# Mutating a minibinder against a Psychroflexus nucleoid-associated protein

The target is the nucleoid-associated protein SAMN04488027_10875 from Psychroflexus. Its binding site is largely helical, combining a methionine-rich N-terminal segment with a charged helix and a loop near the C-terminus.

Target sequence: MFGDMMGMMNKIKETQAKVEETKKRLETVTLLEKSNDELLTVKITANREIKSIEIDDELLQDKEQLEDYLILTINKAIKKAGEVNEAEISAVAKDGLPDIPGLTS

Starting binder, 70 residues: DPNLSLEQRGRRERERIGEAVVALGRAMAREILRRAGGRLSPEVAAMQREVMQEASNLGRFIADPDATPQ

Computed backbone of the complex, before any changes:
């Protein structure tokens, strides 16, 4: 709790810096998303940057099948990365500003 | 809401936090005016604007996954 206006402003500025640091760190946090049969693996950052795609040779036999696997697995990877990103940012913001009404459920 | 997806709950949570930060800025702006005896001088208005700007920037930065610092 702030007993001073300057202290509360400093907390806002500190939280801004923490959120910035977290957004930068999420550029290096990686996740692996695989097709159900594990023939396709997508490595993605929590900032939604795809780092690698590993394709089993079996998937190279049918172009349309490979396209289906890519669409499904990449979209799943993007969604998962977004969920991690949002959870991490929300946690940091709540930790930096614990006395704001309505932040706790 | 337990019926929302994890992504939907995450987005709503960030939006709620962003809105709460803006509300904090408004409360601080009101307190600045109260400390000045309710008198809105140019100096008090400048302090209010700074507080609201910082709170709005943070609130937007939290709520918007694509926001970058300026």
């Amino acid at each position: 709790m702030f007993g001073d206006m300057m202290g509360m402003m400093n907390k806002i500025k500190e939280t801004q810096a923490k959120v910035e640091e977290t957004k930068k760190r999420l550029e290096t946090v990686t996740l692996l998303e695989k097709s159900n049969d594990e023939l396709l693996t997508v490595k993605i950052t929590a900032n939604r940057e795809i780092k690698s795609i590993e394709i089993d040779d079996e998937l190279l036999q049918d172009k349309e099948q490979l396209e289906d696997y890519l669409i499904l697995t990449i979209n799943k990877a993007i969604k998962k990365a977004g969920e991690v990103n949002e959870a991490e940012i929300s946690a940091v913001a709540k930790d930096g500003l614990p006395d704001i009404p309505g932040l706790t459920s | 809401d337990p019926n929302l997806s994890l992504e939907q709950r995450g987005r709503r949570e960030r939006e709620r936090i962003g809105e709460a930060v803006v509300a904090l800025g408004r409360a601080m702006a009101r307190e600045i005016l109260r400390r000045a005896g309710g008198r809105l001088s140019p100096e008090v208005a400048a302090m209010q604007r700074e507080v609201m700007q910082e709170a709005s920037n943070l609130g937007r930065f939290i709520a918007d996954p694509d926001a970058t610092p300026q």

All structures and binding effects described here are predicted by computation, not measured at the bench. Each mutant is made from, and compared with, the best design so far, called the baseline. Mutations are always in the binder.

## 1. G10Y

G10Y ranks about the same as the starting design. Tyrosine adds a large ring to the binder's first helix, but neither version can be placed reliably on the target, so no contacts can be assigned.

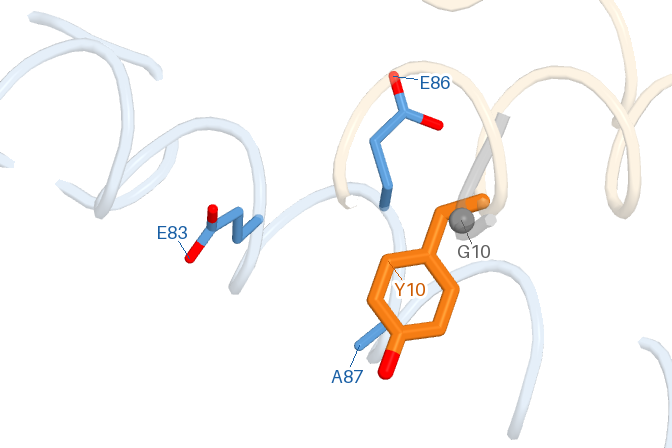
G10Y with target Glu83, Glu86 and Ala87, showing the old side chain in gray, the new one in orange and target residues in blue. In every panel, a dashed line is a polar contact in that particular model; only those that persist from model to model count as bonds in the text.

## 2. R14K/E50D

R14K/E50D leaves the modelled interaction essentially unchanged. The mutations, one in each helix, both preserve charge, and the binder's placement remains uncertain.

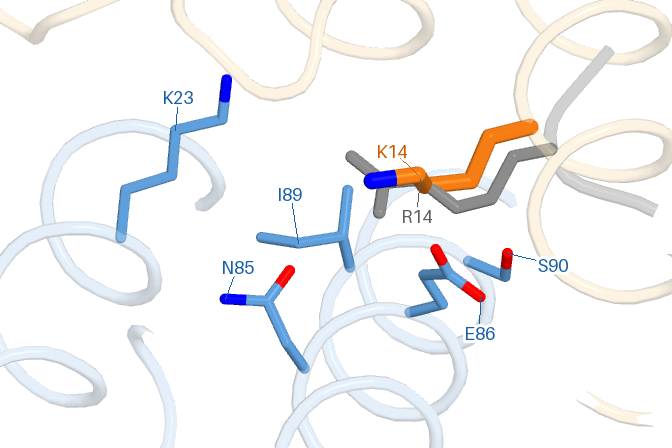
R14K with target Asn85, Glu86, Ile89 and Ser90.

## 3. E13S

E13S is expected to make little difference. Trading an acid in the first helix for a small, neutral serine yields no dependable binding geometry.

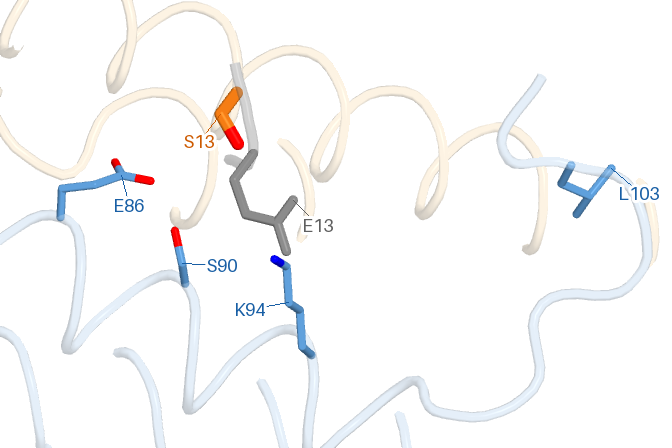
E13S with target Glu86, Ser90, Lys94 and Leu103.

## 4. G10Y/E50D

G10Y/E50D ranks roughly level with the baseline. Both mutations have appeared in neutral mutants, and combining them does not settle where the binder sits.

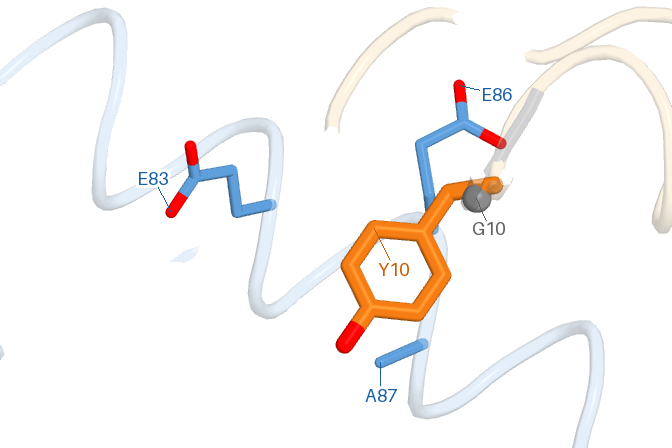
G10Y with target Glu83, Glu86 and Ala87.

## 5. I17L/A67G

With I17L/A67G, the ranking hardly moves. Leucine keeps position 17 in the first helix hydrophobic, while glycine allows a binder loop more flexibility. The interface is still undefined.

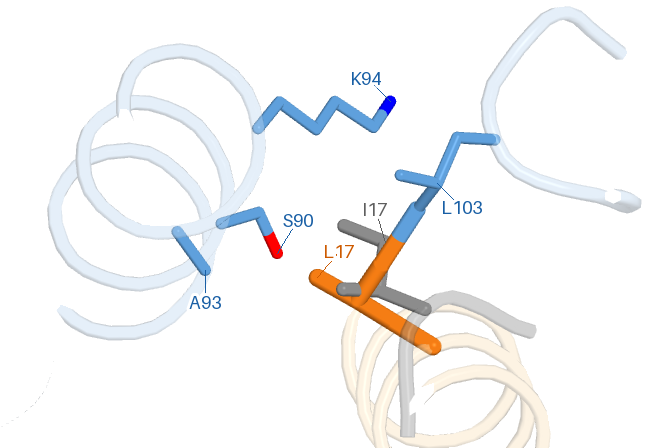
I17L with target Ser90, Ala93, Lys94 and Leu103.

## 6. A20N/I32M

A20N/I32M is expected neither to help nor to hurt. The first helix gains a polar amide and a flexible methionine, but the model is too uncertain to say what either touches.

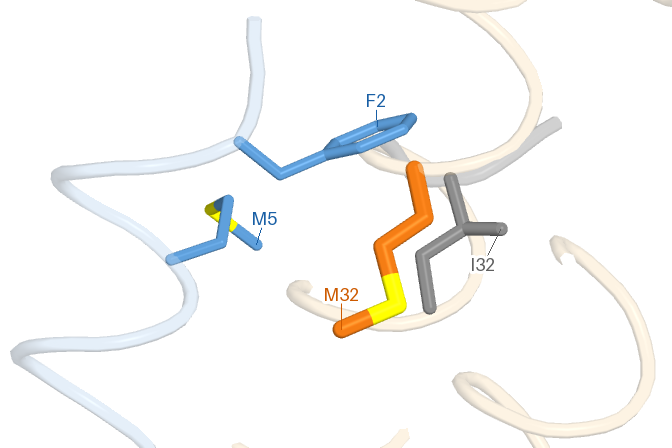
I32M with target Phe2 and Met5.

## 7. A67D

A67D ranks alongside the baseline. A negative charge in this binder loop brings no clear docking arrangement.

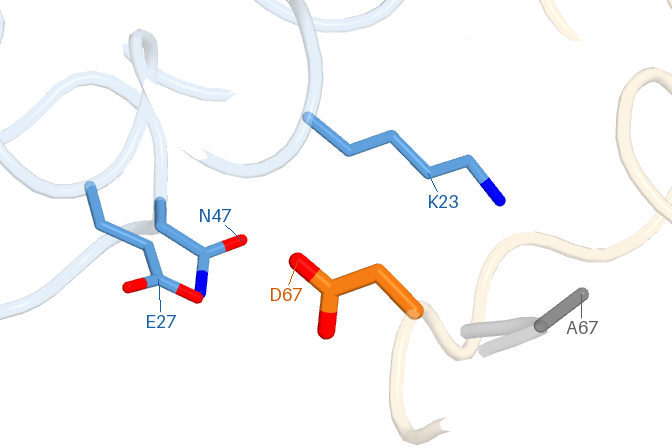
A67D with target Lys23, Glu27 and Asn47.

## 8. I17E/M28Y

I17E/M28Y ranks worse. Two hydrophobic side chains in the first helix give way to an acid and a bulky aromatic. This may spoil a nonpolar face, although there are no trustworthy contacts to confirm it.

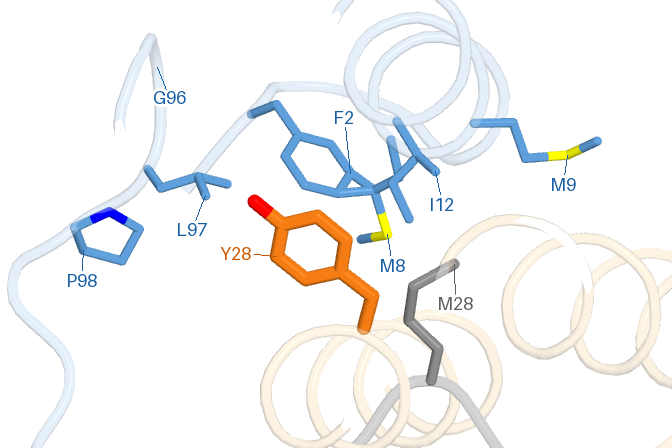
M28Y with target Phe2, Met8, Met9 and Ile12.

## 9. R14F/E31S

The modelled interaction gets weaker with R14F/E31S. Both mutations remove charges from the first helix, but with the binder's position unresolved, contacts cannot explain the loss. The starting design remains the baseline.

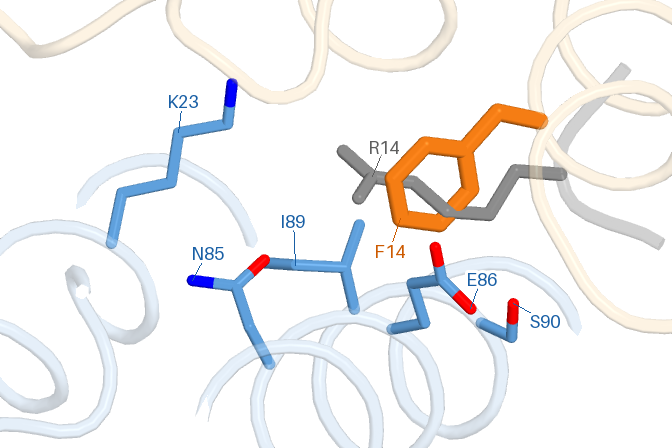
R14F with target Asn85, Glu86, Ile89 and Ser90.

## 10. E7Q/E54D

E7Q/E54D is expected to help, and both mutations are carried forward. The binder now takes a well-defined position. In its second helix, Asp54 rests against target Lys13, while Gln7 in its first helix only grazes target Arg48, Lys79 and Glu83.

Removing a negative charge near target Glu83 may ease repulsion, and the shorter acid may sit better beside target Lys13. Neither mutation is tested alone, so their contributions cannot be separated.

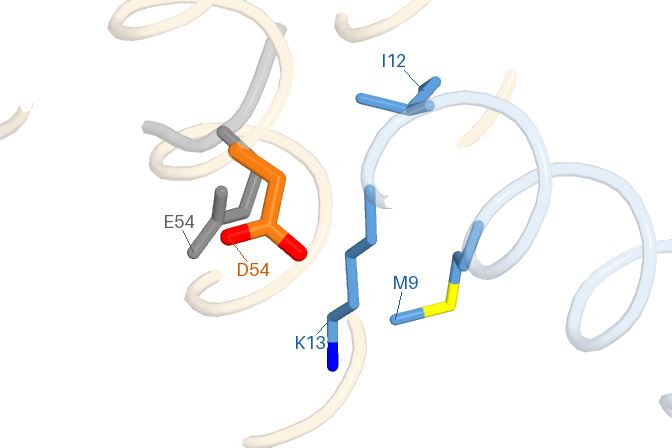
E54D with target Met9, Ile12 and Lys13.

## 11. M28A/D54W

M28A/D54W is expected to hurt and is dropped. In the baseline, binder Met28 nestles among target Met5, Met8, Met9 and Ile12, and binder Asp54 meets target Lys13. The mutant no longer docks reliably. Alanine is probably too short to fill the hydrophobic patch, and tryptophan may be too bulky for position 54. Either could account for the result.

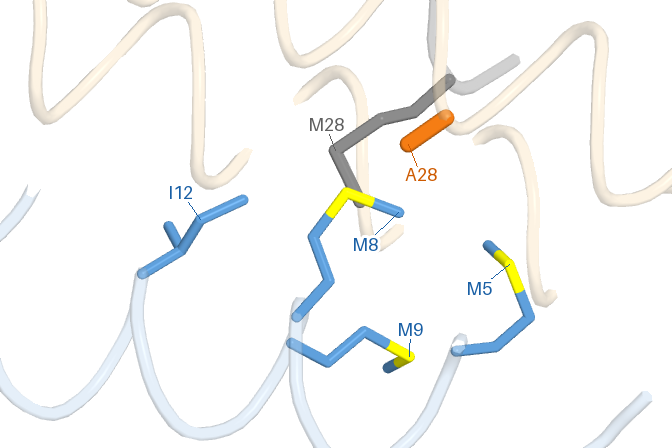
M28A with target Met5, Met8, Met9 and Ile12.

## 12. D54L/F61S

With D54L/F61S the modelled interaction gets stronger, giving a new baseline. Binder Leu54 keeps the contact with target Lys13 and also reaches Met9. Leucine plausibly suits both, because much of a lysine side chain is hydrocarbon.

Further along the second helix, the old Phe61 lies against target Gln16, Val19, Glu20 and Lys23, a mostly polar surface. Ser61 replaces that packing with hydrogen bonds to Gln16, Glu20 and Lys23, and retains a backbone hydrogen bond to Lys23. Elsewhere, the backbone of binder Pro65 gains a hydrogen bond to the same lysine, while binder Met28 loses touch with target Met9. Both new side chains appear to match their surroundings, but the credit belongs to the pair.

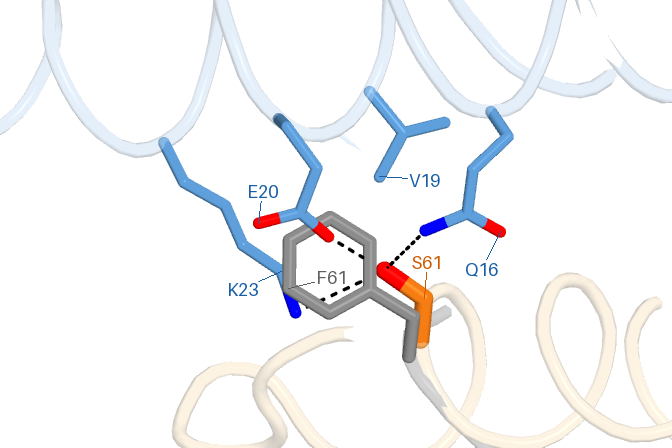
F61S with target Gln16, Val19, Glu20 and Lys23.

## 13. I17Y/L54E

I17Y/L54E ranks worse, so the baseline stands. Binder Ile17 packs against target Ser90, Lys94 and Leu103, whereas tyrosine instead forms a hydrogen bond to the backbone of target Leu97. Binder Glu54 still touches target Lys13 but gives up Met9, which binder Met28 regains. Binder Leu6 also parts from target Glu83, and binder Ser61 loses its hydrogen bond to target Gln16. A reasonable inference is that the new contacts do not repay the lost packing.

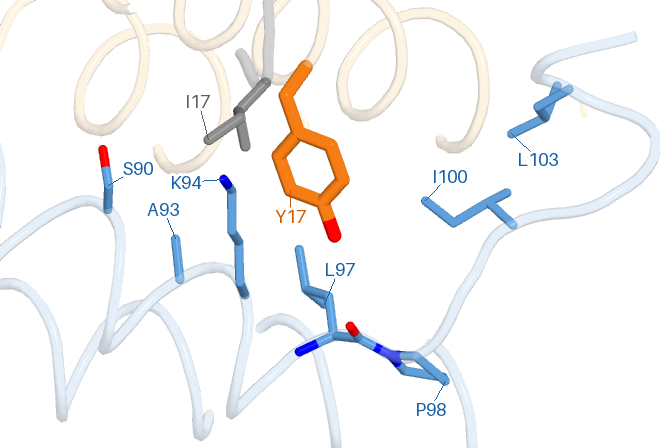
I17Y with target Ser90, Lys94, Leu97 and Leu103.

## 14. A20L

A20L ranks better and joins the baseline. Ala20, in the binder's first helix, scarcely reaches Ile100, Pro101 and Leu103 in the target's C-terminal loop. Leucine packs against Ile100, Gly102 and Leu103 of that loop, suggesting that the longer hydrophobic side chain fills a gap. The predicted gain belongs to this mutation alone, and it comes despite loss of the hydrogen bond between binder Ser61 and target Gln16.

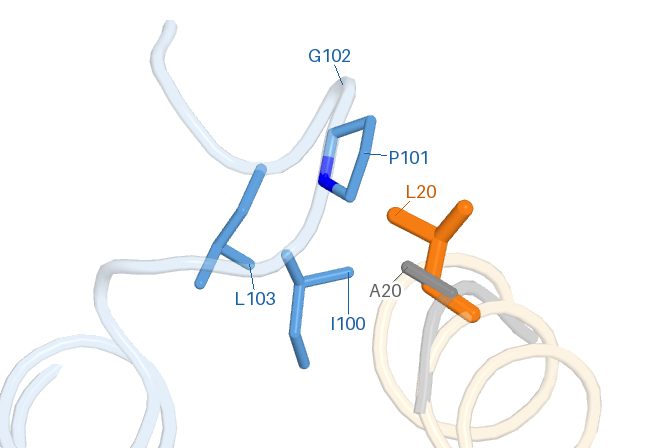
A20L with target Ile100, Pro101, Gly102 and Leu103.

## 15. M28I/R35W

M28I/R35W weakens the modelled interaction and is not kept. Binder Arg35 forms a salt bridge with target Asp4 and a hydrogen bond to the backbone of Met1, while lying against Phe2 and Met5. Tryptophan preserves only the packing. At binder position 28, isoleucine keeps target Met8 but exchanges Met5 for Met9.

Binder Ile32, Leu54 and Leu58 also lose contact with target Phe2, Met9 and Leu97, respectively. The missing polar links and the disturbed packing are both plausible causes.

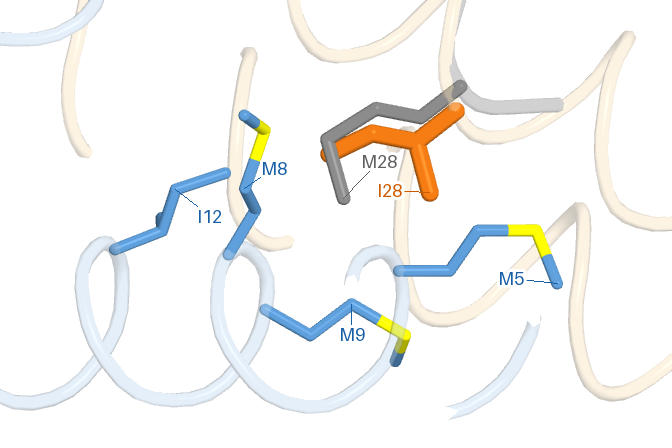
M28I with target Met5, Met8, Met9 and Ile12.

## 16. R14N/I32M

R14N/I32M is expected to help and becomes the baseline. Binder Arg14 lies against target Glu86 and Ile89, forming a salt bridge with the former. The shorter asparagine instead hydrogen-bonds to the Glu86 backbone and touches target Ser90. Nearby, binder Gln7 now packs against target Glu83, and binder Arg11 gains a backbone hydrogen bond to target Glu86, though it also approaches the like charge of target Arg48. Binder Leu58 loses contact with target Leu97.

Binder Met32 touches target Phe2 and Met5, as isoleucine does. The contacts hint at a closer fit around position 14, but methionine may contribute too: its earlier neutral showing comes with another partner and an undefined interface.

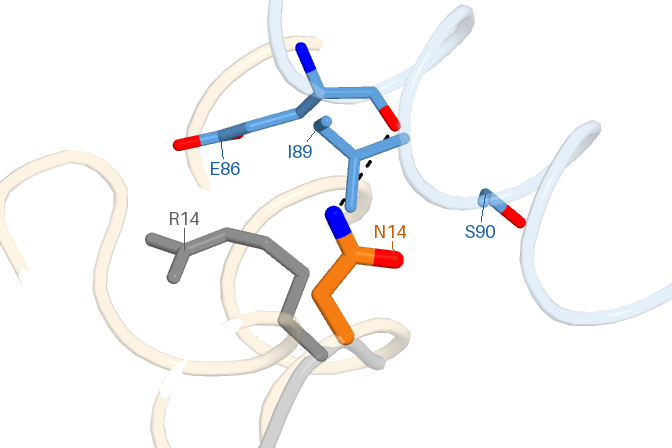
R14N with target Glu86, Ile89 and Ser90.

## What the target wants from a binder

Mutant 16 is the best design overall. It carries E7Q/R14N/A20L/I32M/E54L/F61S relative to the start, ranks far better, and has a confidently predicted interface.

Final sequence: DPNLSLQQRGRRENERIGELVVALGRAMAREMLRRAGGRLSPEVAAMQREVMQLASNLGRSIADPDATPQ

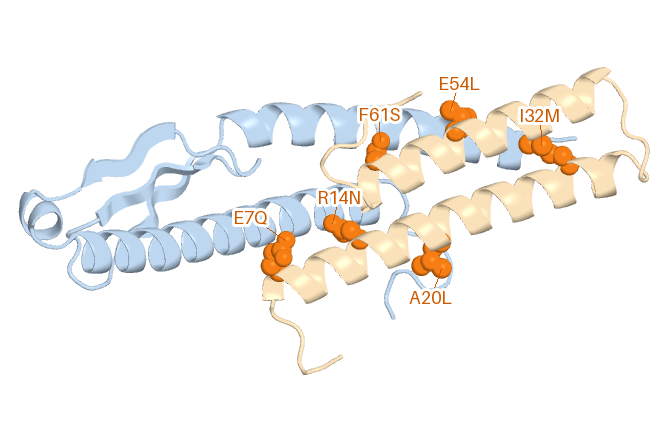
The final complex, with the target in pale blue, the binder in pale orange and side chains that differ from the start as orange spheres.

The predictions favor a face of medium-sized hydrophobic side chains spanning both binder helices. Binder Leu24, Met28, Met32, Met47, Val51, Leu54 and Leu58 cover the target's N-terminal patch of Phe2, Met5, Met8, Met9 and Ile12. Binder Ile17 and Leu20 meet target Leu103 and Ile100, and binder Ile62 covers target Ile89 and Ala93. Leucine at position 20 has the most direct support, as the only improvement made by a lone mutation.

Around this face, the predictions favor polar partners. Small side chains supply hydrogen bonds: binder Asn14 to the backbone of target Glu86, and binder Ser61 to target Gln16, a bond present again in the final model. Binder Arg11, Glu13, Arg35 and Glu50 form salt bridges with target Glu86, Lys94, Asp4 and Lys13, respectively.

The mutants that rank worse suggest avoiding large aromatics at binder positions 14, 17, 35 and 54, glutamate at 17 or 54, and alanine, isoleucine or tyrosine in place of Met28. Each of these warnings comes from a double mutant, so none is established for a single position.